Side-chain edits in a minibinder against a ROXA-like winged helix protein

The starting design was a 63-residue helical minibinder, modelled with its N-terminal loop and helices 1, 2 and 4 against a ROXA-like winged helix domain-containing protein from Gammaproteobacteria. All structures and outcomes here were computed, and no binder was made or tested.

Target sequence: MPIMCCNVIQLGGNYYSDPDVPPRAHPADVLPQEMDKLREMMLELINQPEHFKQWFGEFISQSRHELDIAPPEPPYQPDEIYDALKQGDVLVRLGGLRVLRIGDDVYANGEKIDSPHRPALDALASNIALTAENFGDALEDPSFLAMLAALVNSGYWFFEG

Starting binder sequence: MRNFTKEERKMLGALLYLYESGELEEAMAKDGFTLDDFVELVRKHFPNIDYKVIEEYYYRIFN

Predicted starting complex, target first:
Amino acid sequence: MPIMCCNVIQLGGNYYSDPDVPPRAHPADVLPQEMDKLREMMLELINQPEHFKQWFGEFISQSRHELDIAPPEPPYQPDEIYDALKQGDVLVRLGGLRVLRIGDDVYANGEKIDSPHRPALDALASNIALTAENFGDALEDPSFLAMLAALVNSGYWFFEG
Amino acid sequence: MRNFTKEERKMLGALLYLYESGELEEAMAKDGFTLDDFVELVRKHFPNIDYKVIEEYYYRIFN
């Protein structure tokens, strides 16, 4: 730490009465330097539009309430996801899960959901309950099945049937 | 241009929340505001943020 802690950085614990440190102009003015640093960090983020979009999607999609998450035991394998959907099981979004679509991106509870299968992603974002028909030929892509398995194994979606 | 990691974006979101709720200012107004105090405050609401990122941002803001 090349800089020493100054009395300003110890505002929550110590206040110097050292003559070299000016007194506060107002008792409620406790964090001006720290607020400036936070503001500069947020401006740096805002000035990078793609990073701001990622941050916004992640931040806004986070649930403010405890989710009733019950991950399956044992976890689903991707082929089990395929089989469940093909036999007519319904995939249901966990109640209270926030899912947002921002442009082409989809976010759920602070996590970006990424896939080249745009219509299948749109279906995940738009529907509380989904069947194999909603996903179409995306179900023939092993990577898409792996993504669905991860969502189910996180407890964010579950099979109702 | 700076790349923001997912953990840094989580941390910036946590700071915004703690600032808007008034909890950050309230905590900093007490005697002593150490790294351990900051970690505890952040993890009270955001338990999954990596310690290394919390530590980095503590020093960027407070030291």

Helix 1 of the binder laid L12, L15, L16 and Y19 on a hydrophobic surface formed by target M35, L38, M41, M42 and W55, while its K6 and R9 formed salt bridges with target E58. The N-terminal loop reached target E44, L45, Q48 and H51. Helix 4 rested on target E34 and M41, and helix 2 touched target V30 and E34.

In step 1, F4→R underperformed the starting design in silico. Binder F4, in the N-terminal loop, had packed against target E44, L45 and H51, with a backbone hydrogen bond to H51. The variant could not be placed reliably, so its contacts were unknown. A flexible, charged arginine was probably a poor substitute for a ring lying against leucine and histidine.

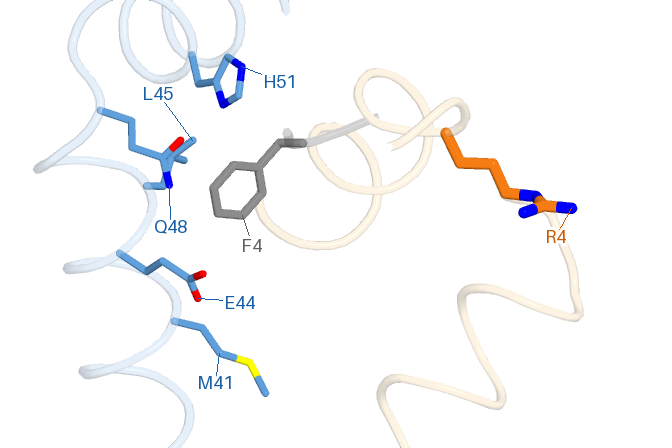
F4→R laid onto the earlier pose near target E44, L45 and H51, with the old side chain gray, the new one orange and target residues blue. Only one of the repeated predictions is pictured each time, with dashes for its possible hydrogen bonds; some don't hold up in repeat predictions, and the text doesn't count them.

Step 2, L12→F + R60→F, also underperformed. Binder L12 in helix 1 had touched target M41 and M42, and R60 in helix 4 had leaned on M41. No dependable binding mode emerged. Two rigid rings may have crowded the methionines, although neither edit could be blamed individually.

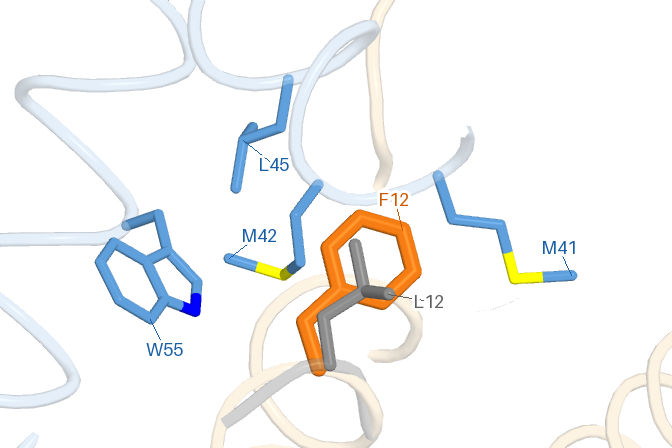
L12→F laid onto the earlier pose beside target M41, M42, L45 and W55.

G13→K, in step 3, underperformed the starting design in silico. Binder G13 in helix 1 had only grazed target W55 and F59, and with lysine the model found no convincing placement. A long, charged side chain probably did not fit so close to these aromatic rings.

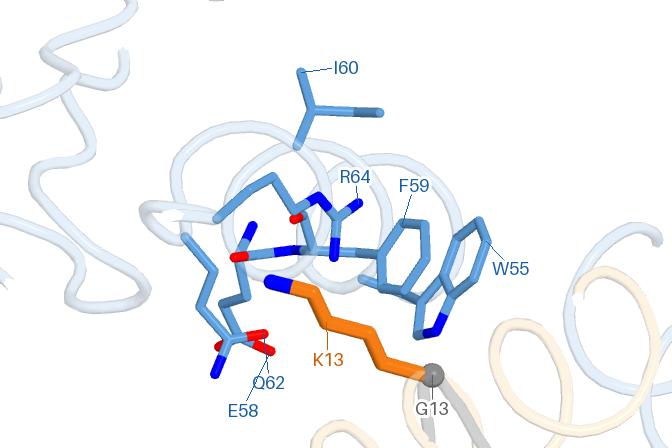
G13→K laid onto the earlier pose near target W55, E58 and F59.

Step 4 combined K6→N + I61→E and underperformed. Binder K6 had formed salt bridges with target E58 and E111 and a hydrogen bond to the backbone of G110, while I61 in helix 4 had packed on target E34 and M41. The variant's position was uncertain. Removing a positive charge from one acidic site and adding a negative charge beside another were both plausible causes.

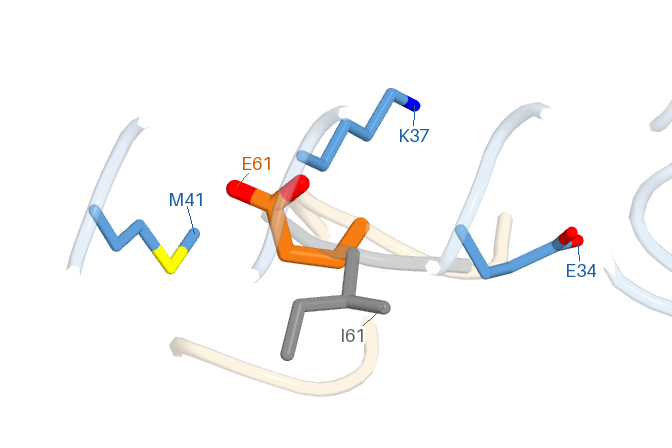
I61→E laid onto the earlier pose near target E34, K37 and M41.

With F62→N in step 5, the design underperformed in silico. Binder F62, near the end of helix 4, had rested against target E34, and the asparagine variant lacked a trustworthy pose. The ring may have covered the nonpolar stem of that glutamate in a way a small amide could not.

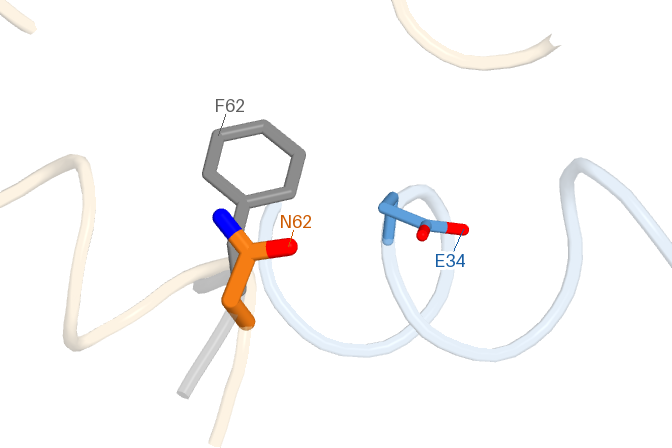
F62→N beside target E34.

Step 6, F4→W, underperformed too, leaving the starting design as the best design so far. No reliable arrangement replaced the packing of binder F4 on target E44, L45 and H51. Since both arginine and a larger aromatic fared worse, the site appeared to select for the size and shape of phenylalanine as well as its nonpolar character.

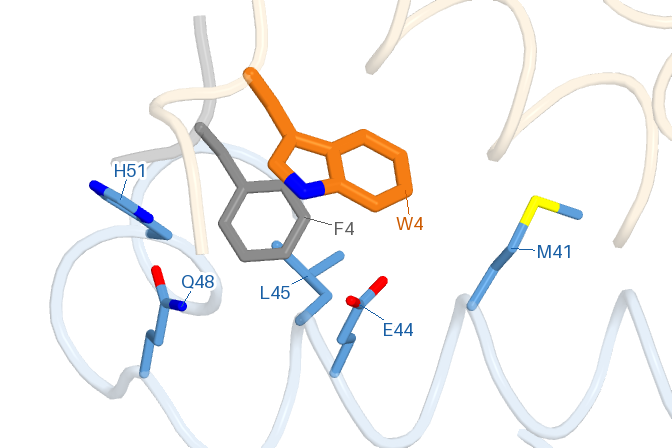
F4→W near target E44, L45, Q48 and H51.

In step 7, G13→S + I61→L outperformed the starting design in silico, and both edits were carried forward. Where glycine had made scant contact, binder S13 hydrogen-bonded to target W55 and packed on F59. Binder L61 kept the contacts of isoleucine with target E34 and M41 and added L38.

The binder also shifted. Its R9 gained a hydrogen bond to target Q54 but lost its backbone bond to W55, and its L12 reached target L45. Binder R2 lost a backbone bond to target Q48, and N3 stopped packing on target H51. A small hydroxyl beside the tryptophan and a better-fitting aliphatic side chain could each have helped, but their contributions were not separated.

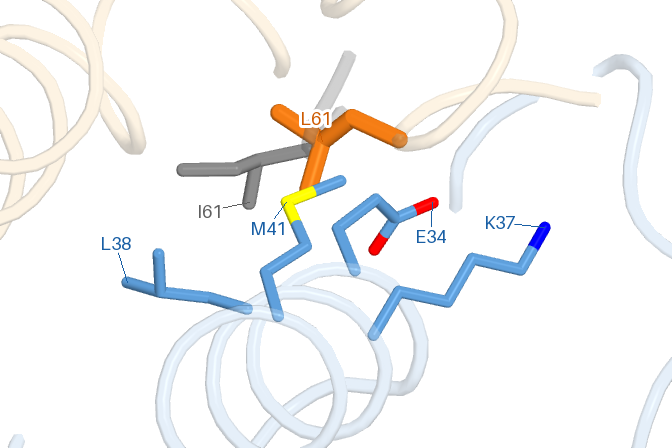
I61→L among target E34, K37, L38 and M41.

S13→L, in step 8, underperformed the best design so far by a wide margin. Leucine could not provide the side-chain hydrogen bond from binder S13 to target W55, and the complex was no longer modelled with confidence. Together with the lysine result, this suggested that the space beside target W55 and F59 was too tight for a large residue, even a hydrophobic one.

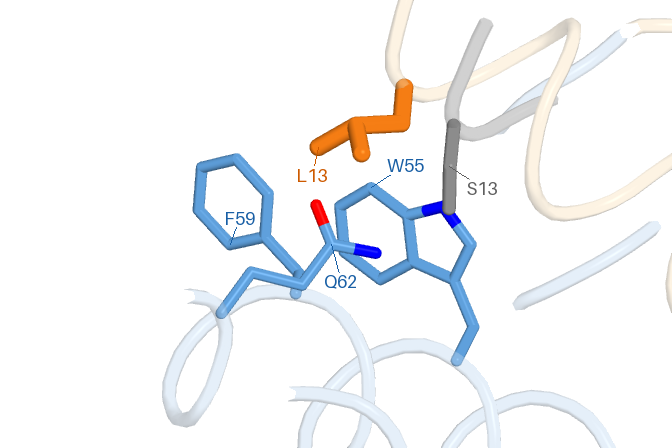
S13→L next to target W55, F59 and Q62.

Step 9, Y17→R, greatly outperformed the best design so far in silico and replaced it. Binder Y17 in helix 1 had made no consistent contact with the target. R17 hydrogen-bonded to the backbone of target F59 and packed against F59 and R64. The pose moved, and binder E20 gained a salt bridge with target R64. Arginine's reach and hydrogen-bond donors probably let helix 1 engage this edge of the site, with E20 perhaps offsetting the repulsion between the two nearby arginines.

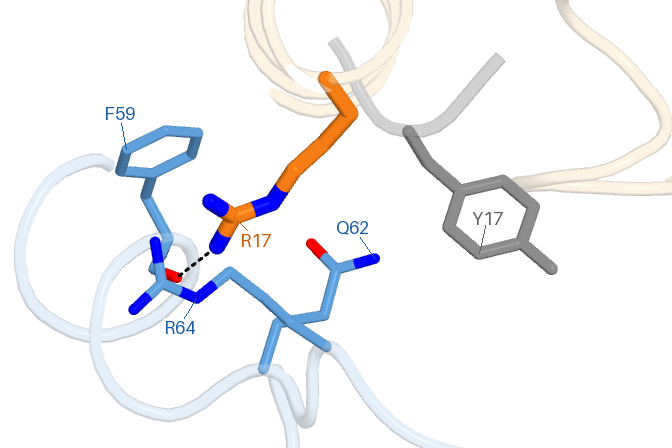
Y17→R near target F59, Q62 and R64.

Y19→L underperformed in step 10. Binder Y19 in helix 1 had by then packed on target V30 and L38 and hydrogen-bonded to E34. Leucine touched target M35 and L38 but lost V30 and the hydrogen bond. As the binder resettled, its E25 and A29 left target P27, and its M28 moved from target R24 to E34. New packing of binder M1 on target Q48 and binder L16 on target M42 evidently did not compensate. The length and hydroxyl of tyrosine may have helped hold helix 2 against the target loop.

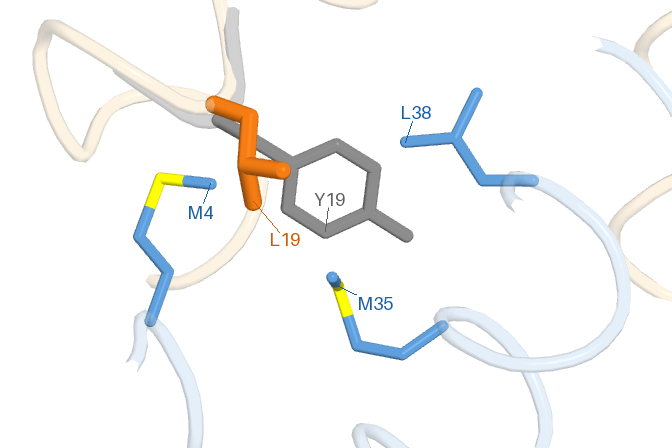
Y19→L near target M4, M35 and L38, with the old binder laid onto the new pose.

In step 11, R2→K underperformed in silico despite conserving the charge. Binder R2 in the N-terminal loop had packed on target E44 and Q48 and formed a salt bridge with E44. K2 made only a backbone hydrogen bond to Q48. The longer reach and broad guanidinium group of arginine seemed better suited to that glutamate.

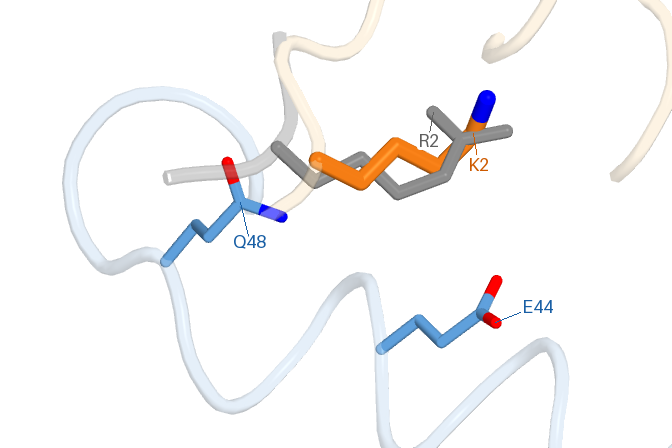
R2→K beside target E44 and Q48.

L35→F, in step 12, outperformed the best design so far and was retained. Binder L35 in helix 3 had no persistent target contact, whereas F35 packed on Y16 in a target loop. The larger ring probably bridged a gap that leucine could not, adding an aromatic contact at the rim of the interface.

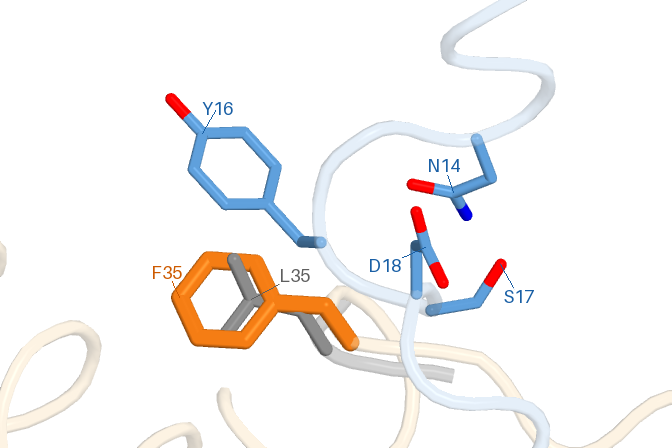
L35→F near target N14, Y16, S17 and D18.

Step 13, M28→F, performed about the same as the best design so far in silico and was not kept. In helix 2, the contact made by binder residue 28 moved from target R24 to E34. The pose shifted: binder L12 exchanged target M41 for M42, binder L61 picked up M41, and binder Y19 lost both target V30 and its hydrogen bond to E34. These gains and losses may have roughly cancelled.

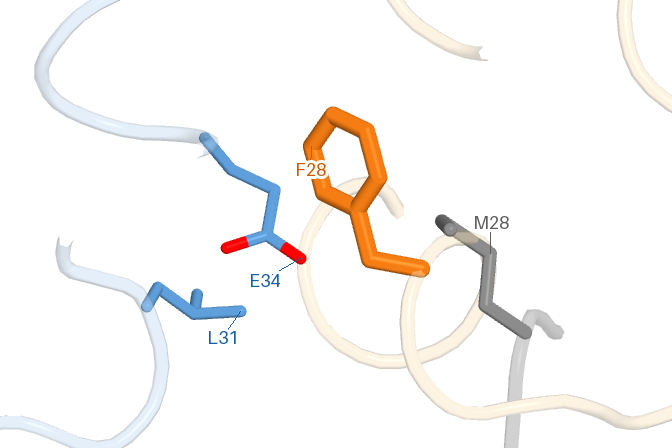
M28→F near target L31 and E34, with the old binder laid onto the new pose.

E25→N + F35→L, in step 14, roughly matched the best design so far, and neither edit was adopted. Binder E25 in helix 2 had packed on target A28. N25 instead packed on target R24 and P27 and hydrogen-bonded to the backbone of P27 and D29, a role well suited to a short amide. Restoring binder L35 removed the contact with target Y16. The new bonds may have balanced that loss, but asparagine was not tried alone.

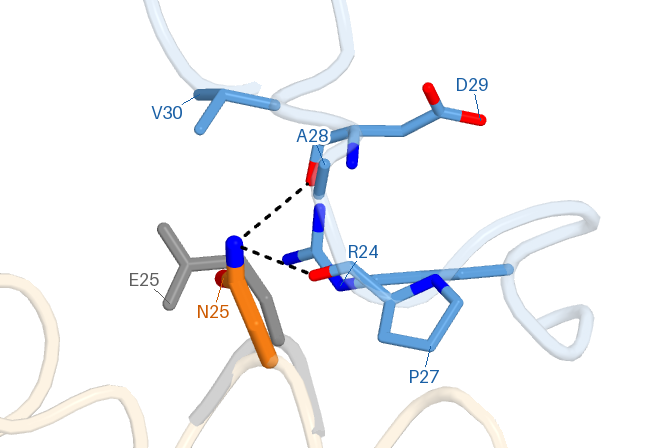
E25→N beside target R24, P27, A28, D29 and V30.

In step 15, L61→E severely underperformed in silico. Binder L61 had packed on target E34, and the glutamate variant had no credible pose. Placing one carboxylate against another, close to nonpolar target L38 and M41, was the likely cause. This suggested that glutamate at position 61 could have been enough to account for step 4, leaving the effect of K6→N unresolved.

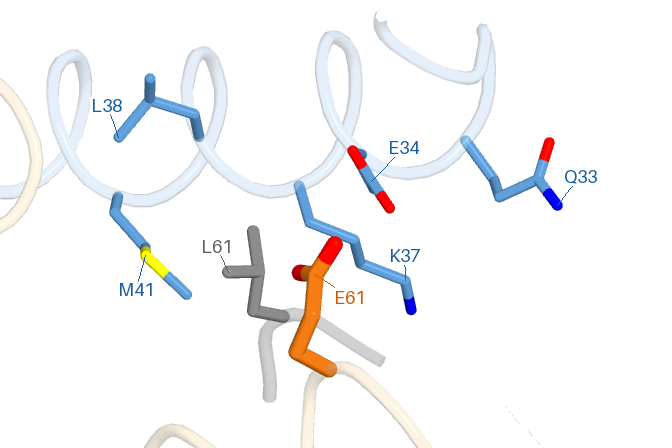
L61→E laid onto the earlier pose near target E34, K37, L38 and M41.

Step 16, E55→Q, neither outperformed nor underperformed the best design so far to any clear degree, and was not retained. Binder E55 in helix 4 had no stable target contact, while Q55 packed on target Y16. The contacts did not explain why this addition brought no benefit.

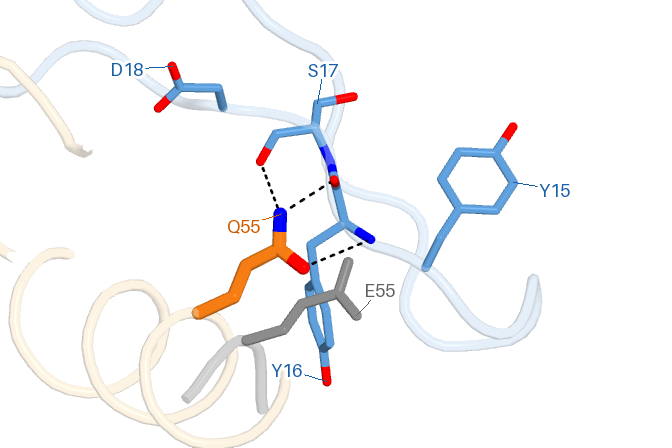
E55→Q near target Y15, Y16, S17 and D18.

The best design overall was that of step 12, carrying G13→S + Y17→R + L35→F + I61→L. It outperformed the starting design by a large margin in silico, with a confidently predicted interface.

Final binder sequence: MRNFTKEERKMLSALLRLYESGELEEAMAKDGFTFDDFVELVRKHFPNIDYKVIEEYYYRLFN

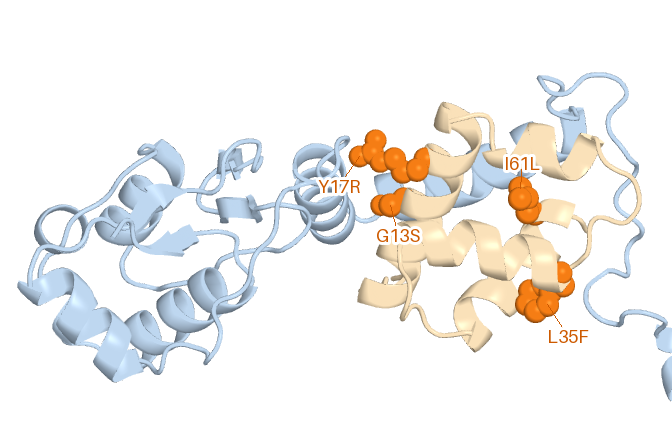
The final complex, with the target pale blue, the binder pale orange and side chains that differ from the start as orange spheres.

For this target, the predictions favored a helix laying nonpolar side chains, here binder L12 and L16, across target L38, M41, M42, L45, W55 and F59. On that helix they favored a small residue at position 13, with serine able to bond to target W55, and tyrosine at 19 to reach target V30 and E34. The largest predicted gain came from arginine at 17, which bonded to the backbone of target F59 and was accompanied by binder E20 pairing with target R64.

Around this core, the predictions favored phenylalanine at binder position 4 against target L45 and H51, arginine at 2 for target E44, and nonpolar residues at 61 and 62 over target E34. Phenylalanine at 35 helped by reaching target Y16, although the benefit was not seen in a comparison that also changed position 25. Binder K6 and R9 paired with target E111 and E58, but neither was varied alone. The predictions disfavored large side chains at 13, arginine or tryptophan at 4, lysine at 2, leucine at 19, asparagine at 62, paired phenylalanines at 12 and 60, and a negative charge at 61.